# Designing a minibinder for a UspA domain-containing protein

The target is a UspA domain-containing protein from Actinomycetes.

Target sequence: MHVIVATDGSKQSLAAAKKLKSFADPTKITDISVIAVIRPLASVAFADELSGGSTYAAGPETSFRRAAEAASEVVAAVFDGWGPTVHKRIRSGSPANELIKAAKQLDAGLVVVASGGRGLSDAVLVGSTAQRVQHYAPCPVLVVRPKPRQRR

Starting binder sequence: MIELKKILKMAKEVLKGKKSHYLKDNDGEEYKAEAEVDGDNLVFKFELVEPDEDDPDNGIVIFKVHKSQAAETLDMDKEEKKELKKFIKENQ

Backbone model:
């Protein structure tokens, strides 16, 4: 089957990729597409937690694309030597909609997303991207979600 | 490989109607497993009983599958398919 692993450049998206690896049998996966979705407007930044600091910012749009490329490389490296063929994709648009479109286009058998990336909506159990993908995806969805920390 | 098979095994055990399943993986991590029907989908929630406080990968995995795909996705035999139909009927 073809598996989509979404990244928004956050450490949570990297953790979701690692969690897939801990759950899945690689002999049942033919292809993994690591998909980074950038938004076309500069008002919503792509996370830069995974880029390693080697990216030069030339402008907002170029900076987001370079961060997305770096994140897709870091996440794809999780699957190095694991068995499946790994693809890196950058898409532009609304993250949930682009992931749902990609799942249809690739005939994906699983979509993997993280909830809570970039610290958005700690008060929400599942992030808006993960909620929409869960609801509208044409295939099974694996959501990796942090448990809220308990206060002492 | 073992980890996904254990999640699918846990999902099948929950569908058999057993209350409050605490399942351990081979590494000794224990999960509380729940299942529900949400429209045309089965939703399985697996929550680590004792998540690592500093682990960014902490604690909740949600697995959603369409009812029509569930038997194939979970690799069900004939008996397990009967339990699936019963679960869906009882939890709509």
């Amino acid at each position: 089957m073809h598996v989509i692993v979404a990244t928004d450049g956050s450490k949570q998206s990297l953790a979701a990729a690692k969690k897939l690896k801990s759950f899945a049998d690689p002999t049942k996966i033919t292809d993994i597409s690591v998909i980074a979705v950038i938004r076309p407007l500069a008002s919503v930044a792509f996370a830069d937690e995974l880029s390693g600091g080697s990216t030069y910012a030339a402008g907002p749009e170029t900076s987001f694309r370079r961060a997305a490329e770096a994140a897709s490389e870091v996440v794809a490296a999780v699957f190095d030597g694991w068995g499946p063929t790994v693809h890196k994709r950058i898409r532009s648009g609304s993250p949930a909609n682009e992931l749902i479109k990609a799942a249809k286009q690739l005939d994906a058998g699983l979509v993997v997303v993280a909830s809570g990336g970039r610290g958005l909506s700690d008060a929400v159990l599942v992030g808006s991207t993960a909620q929409r993908v869960q609801h509208y995806a044409p295939c099974p969805v694996l959501v990796v979600r942090p448990k809220p920390r308990q206060r002492r | 490989m073992i980890e996904l098979k254990k999640i699918l095994k846990m999902a099948k055990e929950v569908l058999k109607g057993k209350k409050s399943h605490y399942l351990k993986d081979n590494d000794g991590e224990e999960y509380k497993a729940e299942a529900e029907v949400d429209g045309d989908n089965l939703v399985f929630k697996f929550e680590l009983v004792e998540p690592d406080e500093d682990d960014p990968d902490n604690g909740i995995v949600i697995f959603k599958v369409h009812k029509s795909q569930a038997a194939e996705t979970l690799d069900m035999d004939k008996e397990e398919k009967k339990e699936l139909k019963k679960f869906i009927k009882e939890n709509q």

Every structure and binding effect described here is computed, and none has been measured.

## Strand 4 and the N-terminal loop

If a candidate changes Ile60 to Met in the binder's strand 4, is it predicted to hold the target any differently?

Result: Not really, so Ile60 stays. Both residues make the same backbone hydrogen bond with target Arg145. That bond needs no particular side chain, which probably explains the tolerance.

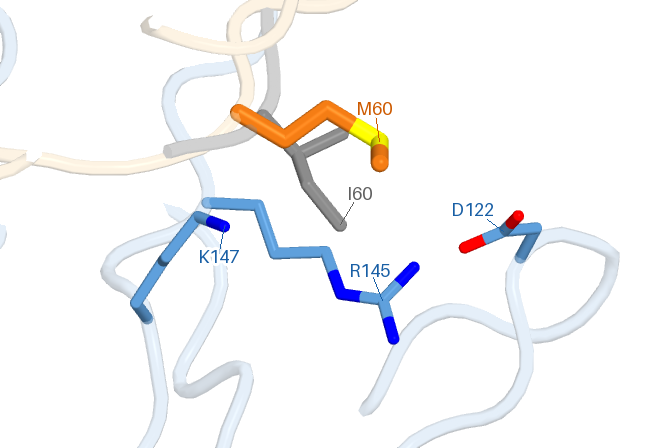
Ile60 to Met near target Asp122, Arg145 and Lys147, with the old side chain gray, the new one orange and target residues blue. Dashes in these pictures mark polar contacts in a single prediction; the text counts only contacts that most of the models share.

Does changing Glu3 to Phe, in the binder's N-terminal loop, reduce predicted affinity?

Result: No, it raises it, and this candidate becomes the best design so far. Glu3 has no lasting contact with the target. Phe3 settles against target Met1, Val3, Lys28, Ile29 and Leu110, and forms a backbone hydrogen bond with target Asp25. Binder Gly59 also gains a backbone bond with target Arg145. The largely nonpolar pocket around Phe3 likely suits a ring better than a charged carboxylate.

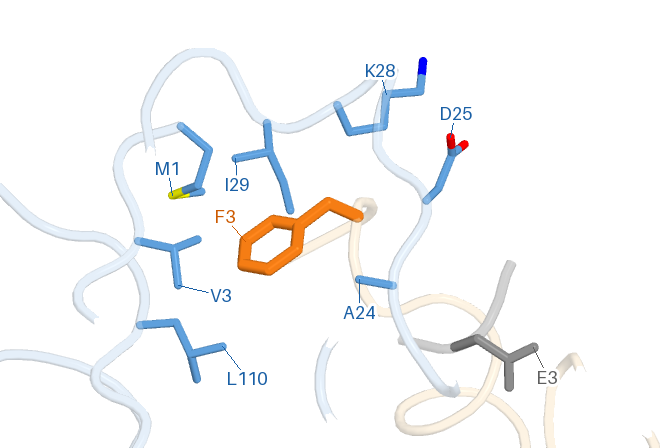
Glu3 to Phe among target Met1, Val3, Asp25, Lys28, Ile29 and Leu110, with the old binder laid onto the new pose.

Does the candidate with Phe3 to Tyr lose predicted affinity?

Result: Yes, affinity is lost, and Phe3 stays. Tyr3 touches only target Lys28, giving up the rest of the pocket and the bond with target Asp25. Its added hydroxyl is probably hard to bury among nonpolar side chains.

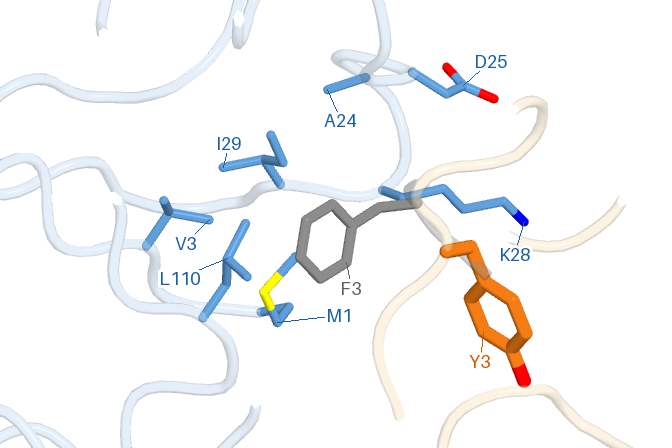
Phe3 to Tyr near target Met1, Val3, Lys28, Ile29 and Leu110.

Is Phe3 to Trp a predicted upgrade over the best design so far?

Result: No, it is a downgrade and is dropped. Trp3 reaches target Ala24 and keeps Leu110, but loses Phe3's other contacts. Binder Leu4 and Ile7 also come away from target Phe23. The double ring may be too bulky to seat properly.

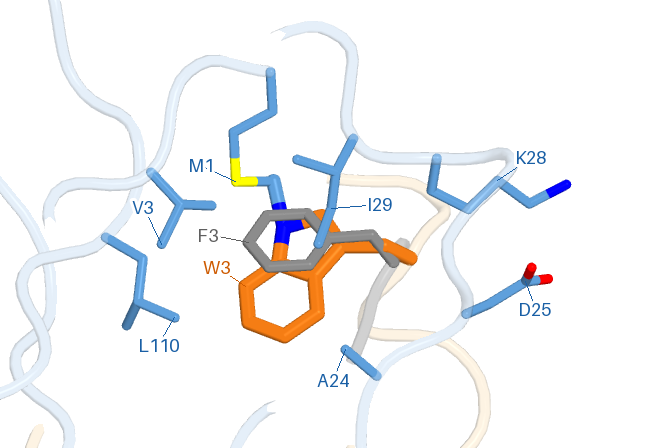
Phe3 to Trp near target Val3, Ala24, Ile29 and Leu110.

How would predicted binding shift with Lys64 to Val in strand 4?

Result: It would probably strengthen, and Val64 joins Phe3 in the best design so far. Lys64's hydrogen bond to the backbone of target Gln134 disappears, while the contact with Gln134 and the backbone bond with target Val141 remain. No new contact explains the gain. Valine favors β-strands, so it may steady the strand that pairs with the target.

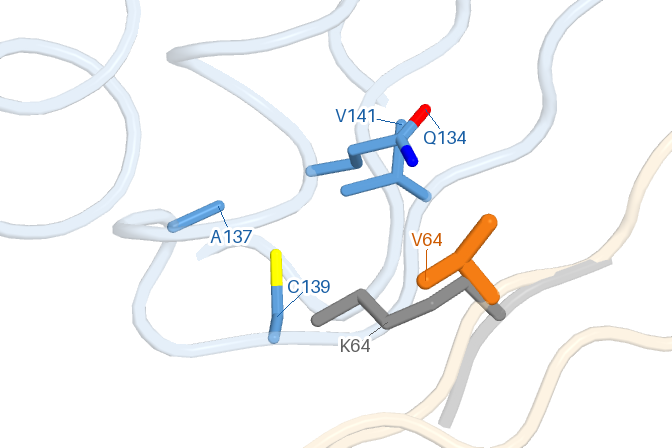
Lys64 to Val beside target Gln134 and Val141.

With Val64 in place, how is predicted binding affected by Phe3 to Trp?

Result: Negatively, so Phe3 stays. This time Trp3 keeps target Met1, Lys28, Leu110 and the Asp25 bond, and adds Ala24. It still misses target Val3 and Ile29, as Tyr does, which suggests that reaching those nonpolar residues matters.

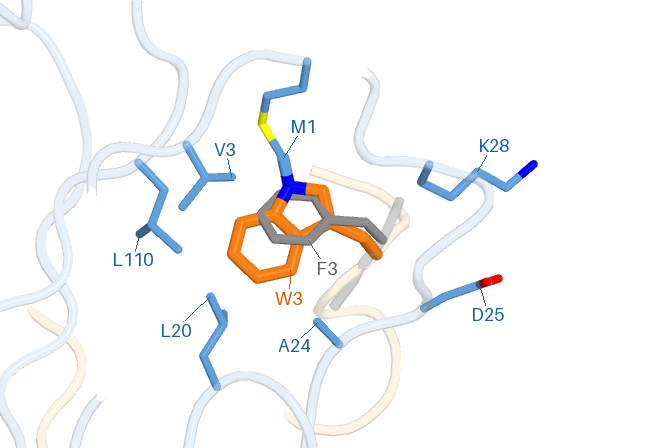
Phe3 to Trp among target Met1, Val3, Ala24, Asp25, Lys28 and Leu110.

## Along the target's C-terminal stretch

If a candidate changes Gln69 to Leu in helix 2, does the modelled hold on the target differ?

Result: Not really, and Gln69 stays. Its hydrogen bond to the backbone of target Pro138 gives way to a nonpolar contact between Leu69 and target Cys139. The two interactions may be of similar worth.

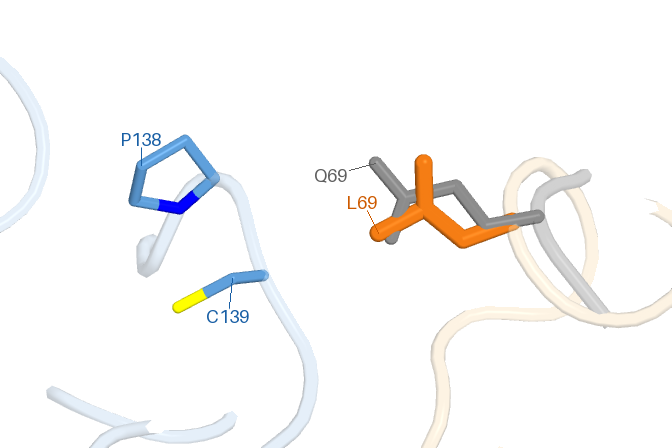
Gln69 to Leu beside target Pro138 and Cys139.

Does Phe63 to Met, in strand 4, reduce predicted affinity?

Result: Yes, it reduces it, and the change is dropped. Phe63 rests against target Pro140 and Leu142, while Met63 keeps only Leu142. Binder Asn26 also leaves target Phe23. These contacts do not settle the cause, but a slim, flexible methionine may fit this nonpolar surface less snugly.

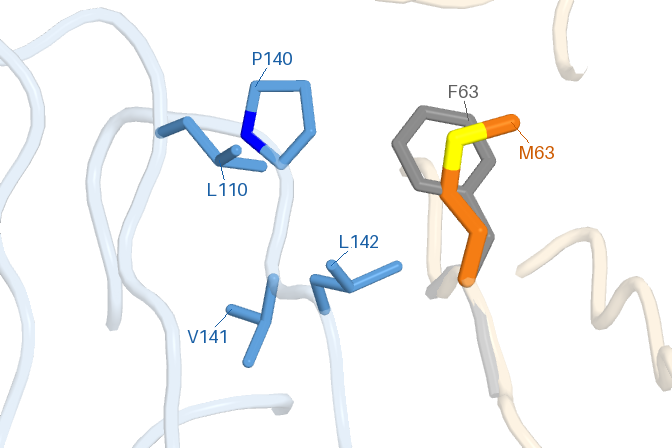
Phe63 to Met near target Pro140 and Leu142.

Is the candidate with Glu47 to Met, in strand 3, expected to lose affinity?

Result: No, affinity is about the same, and Glu47 stays for now. Glu47 lies against target Lys147 and forms a salt bridge with it, whereas Met47 has no stable target contact. The bridge seems to add little, as is common for charge pairs exposed to water.

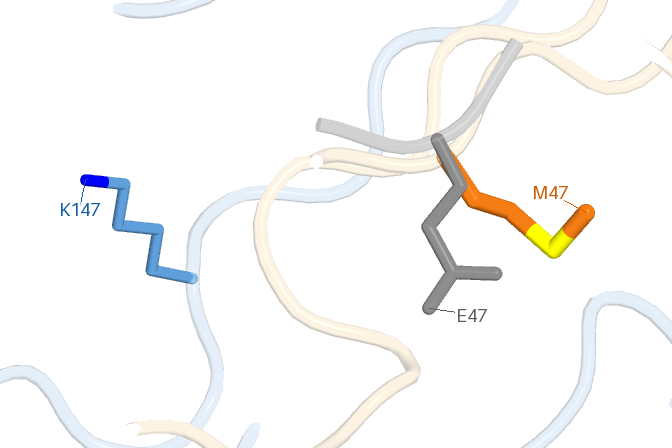
Glu47 to Met near target Lys147.

Is Phe63 to Leu a predicted upgrade over the best design so far?

Result: No, it is a sideways move, and Phe63 stays. Like Met63, Leu63 keeps target Leu142 and loses Pro140, so losing Pro140 cannot by itself explain methionine's setback. A branched, less flexible side chain may simply stand in better for the ring.

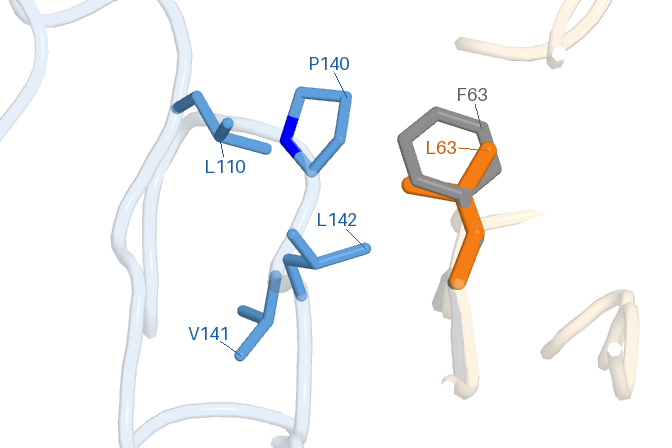
Phe63 to Leu near target Pro140 and Leu142.

## Around target Phe23, Lys147 and Arg145

How would modelled binding shift with Ile7 to Leu in helix 1?

Result: It would probably not shift, so Ile7 stays. Both residues lean on target Phe23. They match in size and are both nonpolar, and the target's ring apparently accepts either shape.

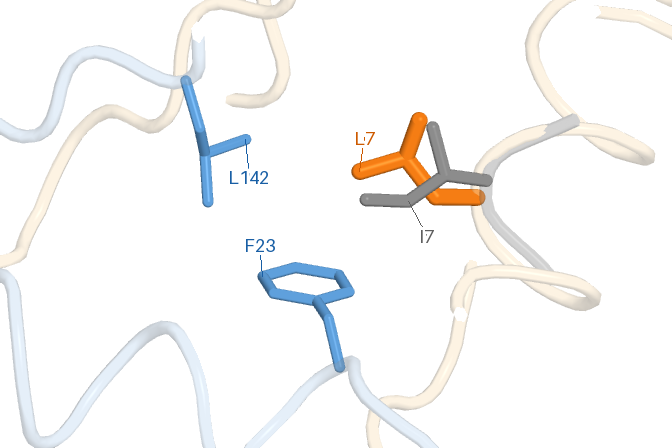
Ile7 to Leu near target Phe23 and Leu142.

How is predicted binding affected by Glu47 to Arg?

Result: Positively, and Arg47 is carried forward with Phe3 and Val64. The salt bridge from position 47 to target Lys147 is lost, and Arg47 makes no lasting target contact. Instead, binder Glu29 pairs with Lys147, while binder Asp25 gains a salt bridge with target Lys19 and a hydrogen bond to target Ser22. Some other contacts fade, including binder Asn26 with target Phe23. Since Met47 brings no gain, removing the acid is not enough. Arginine may act indirectly, by rearranging nearby charged groups on the binder.

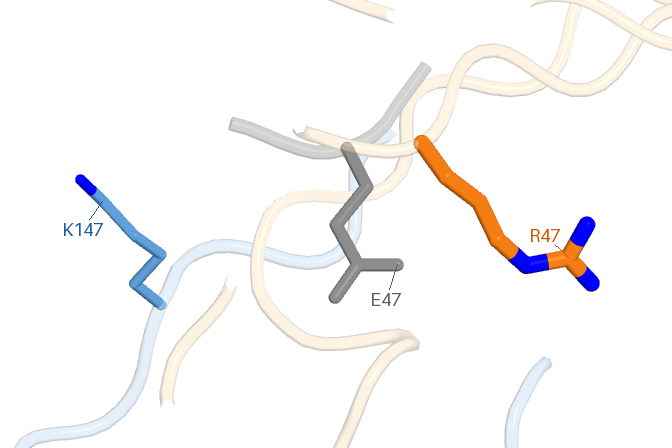
Glu47 to Arg near target Lys147.

If a candidate changes Asp55 to Gln, in the loop before strand 4, is it predicted to hold on any differently?

Result: Yes, its hold weakens, and Asp55 stays. Asp55 forms a salt bridge with target Arg145, while neutral Gln55 makes a hydrogen bond to target Asp122 instead. That bond apparently cannot make up for the lost charge pair.

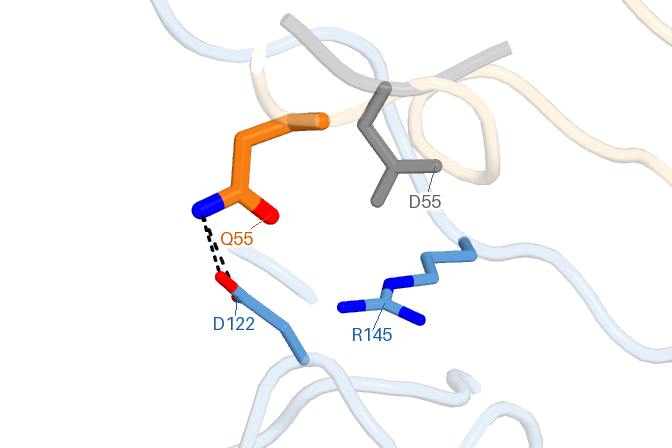
Asp55 to Gln near target Asp122 and Arg145.

## The strand pairing and the binder's N-terminus

Does Val64 to Pro reduce predicted affinity?

Result: Yes, by a large margin, and Val64 stays. Pro64 still touches target Gln134 and adds target Val126 and Val143, but the backbone hydrogen bond with target Val141 is gone. Proline has no amide hydrogen to donate and fits poorly within a β-strand, so it likely disrupts the pairing that Lys and Val both support. Farther away, binder Met1 loses target Leu110 and Pro140.

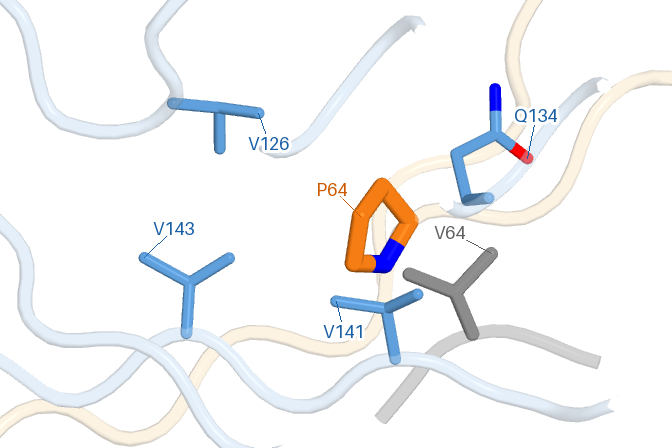
Val64 to Pro among target Val126, Gln134, Val141 and Val143.

Does the candidate with Leu4 to Lys, in the N-terminal loop, lose predicted affinity?

Result: No, affinity is roughly preserved, and Leu4 stays. Leu4 touches target Phe23, Ala24 and Leu110. Lys4 gives up Leu110, adds target Ser22, and hydrogen-bonds to the backbones of target Lys21 and Phe23. Binder Met1 and Ile2 also shift their contacts. The new polar bonds may offset the lost nonpolar contact.

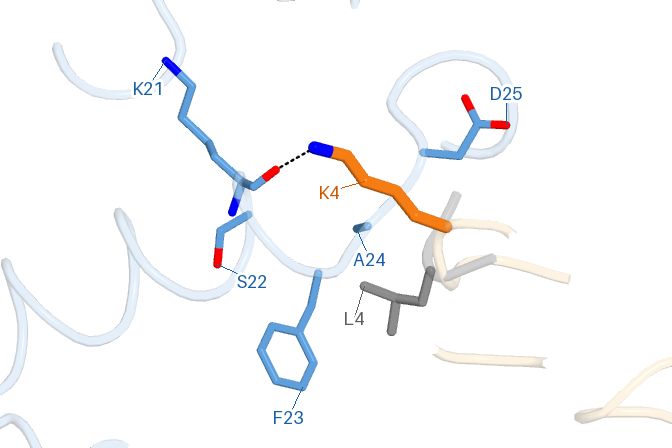
Leu4 to Lys beside target Lys21, Ser22, Phe23 and Ala24, with the old binder laid onto the new pose.

## What this target wants from a binder

The best design overall carries Glu3 to Phe, Glu47 to Arg and Lys64 to Val. It is predicted to bind far better than the starting design, with a confidently modelled interface.

Final binder sequence: MIFLKKILKMAKEVLKGKKSHYLKDNDGEEYKAEAEVDGDNLVFKFRLVEPDEDDPDNGIVIFVVHKSQAAETLDMDKEEKKELKKFIKENQ

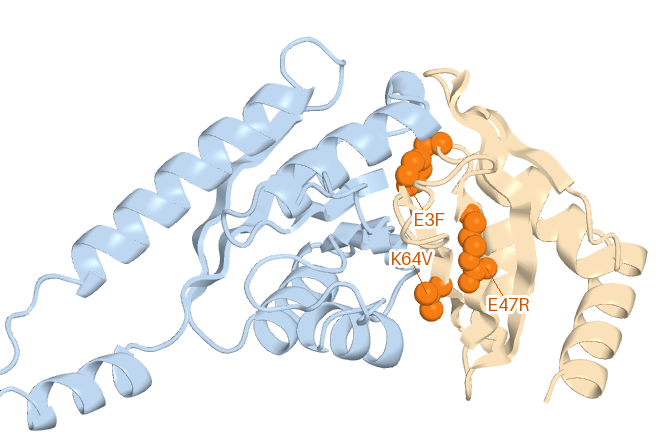
The whole final complex, with the target pale blue, the binder pale orange and the side chains that differ from the start as orange spheres.

The predictions favor an unbroken binder strand from Gly59 to Val64, bonded backbone to backbone with target Val141, Val143 and Arg145. Valine suits position 64, and position 60 accepts Ile or Met. Binder Val61, Phe63 and Val65 cover the nonpolar surface of target Phe23, Pro140 and Leu142, with Leu a workable substitute at 63.

They also favor Phe at binder position 3, filling the pocket of target Met1, Val3, Ile29 and Leu110, and Ile or Leu at position 7 against target Phe23. Among charged residues, they favor Asp55 facing target Arg145, and Arg47, whose benefit appears indirect. Positions 4 and 69 tolerate both the polar and the nonpolar residue tried at each.

The predictions weigh against Glu, Tyr or Trp at position 3, Met at 63, Gln at 55 and, above all, Pro at 64.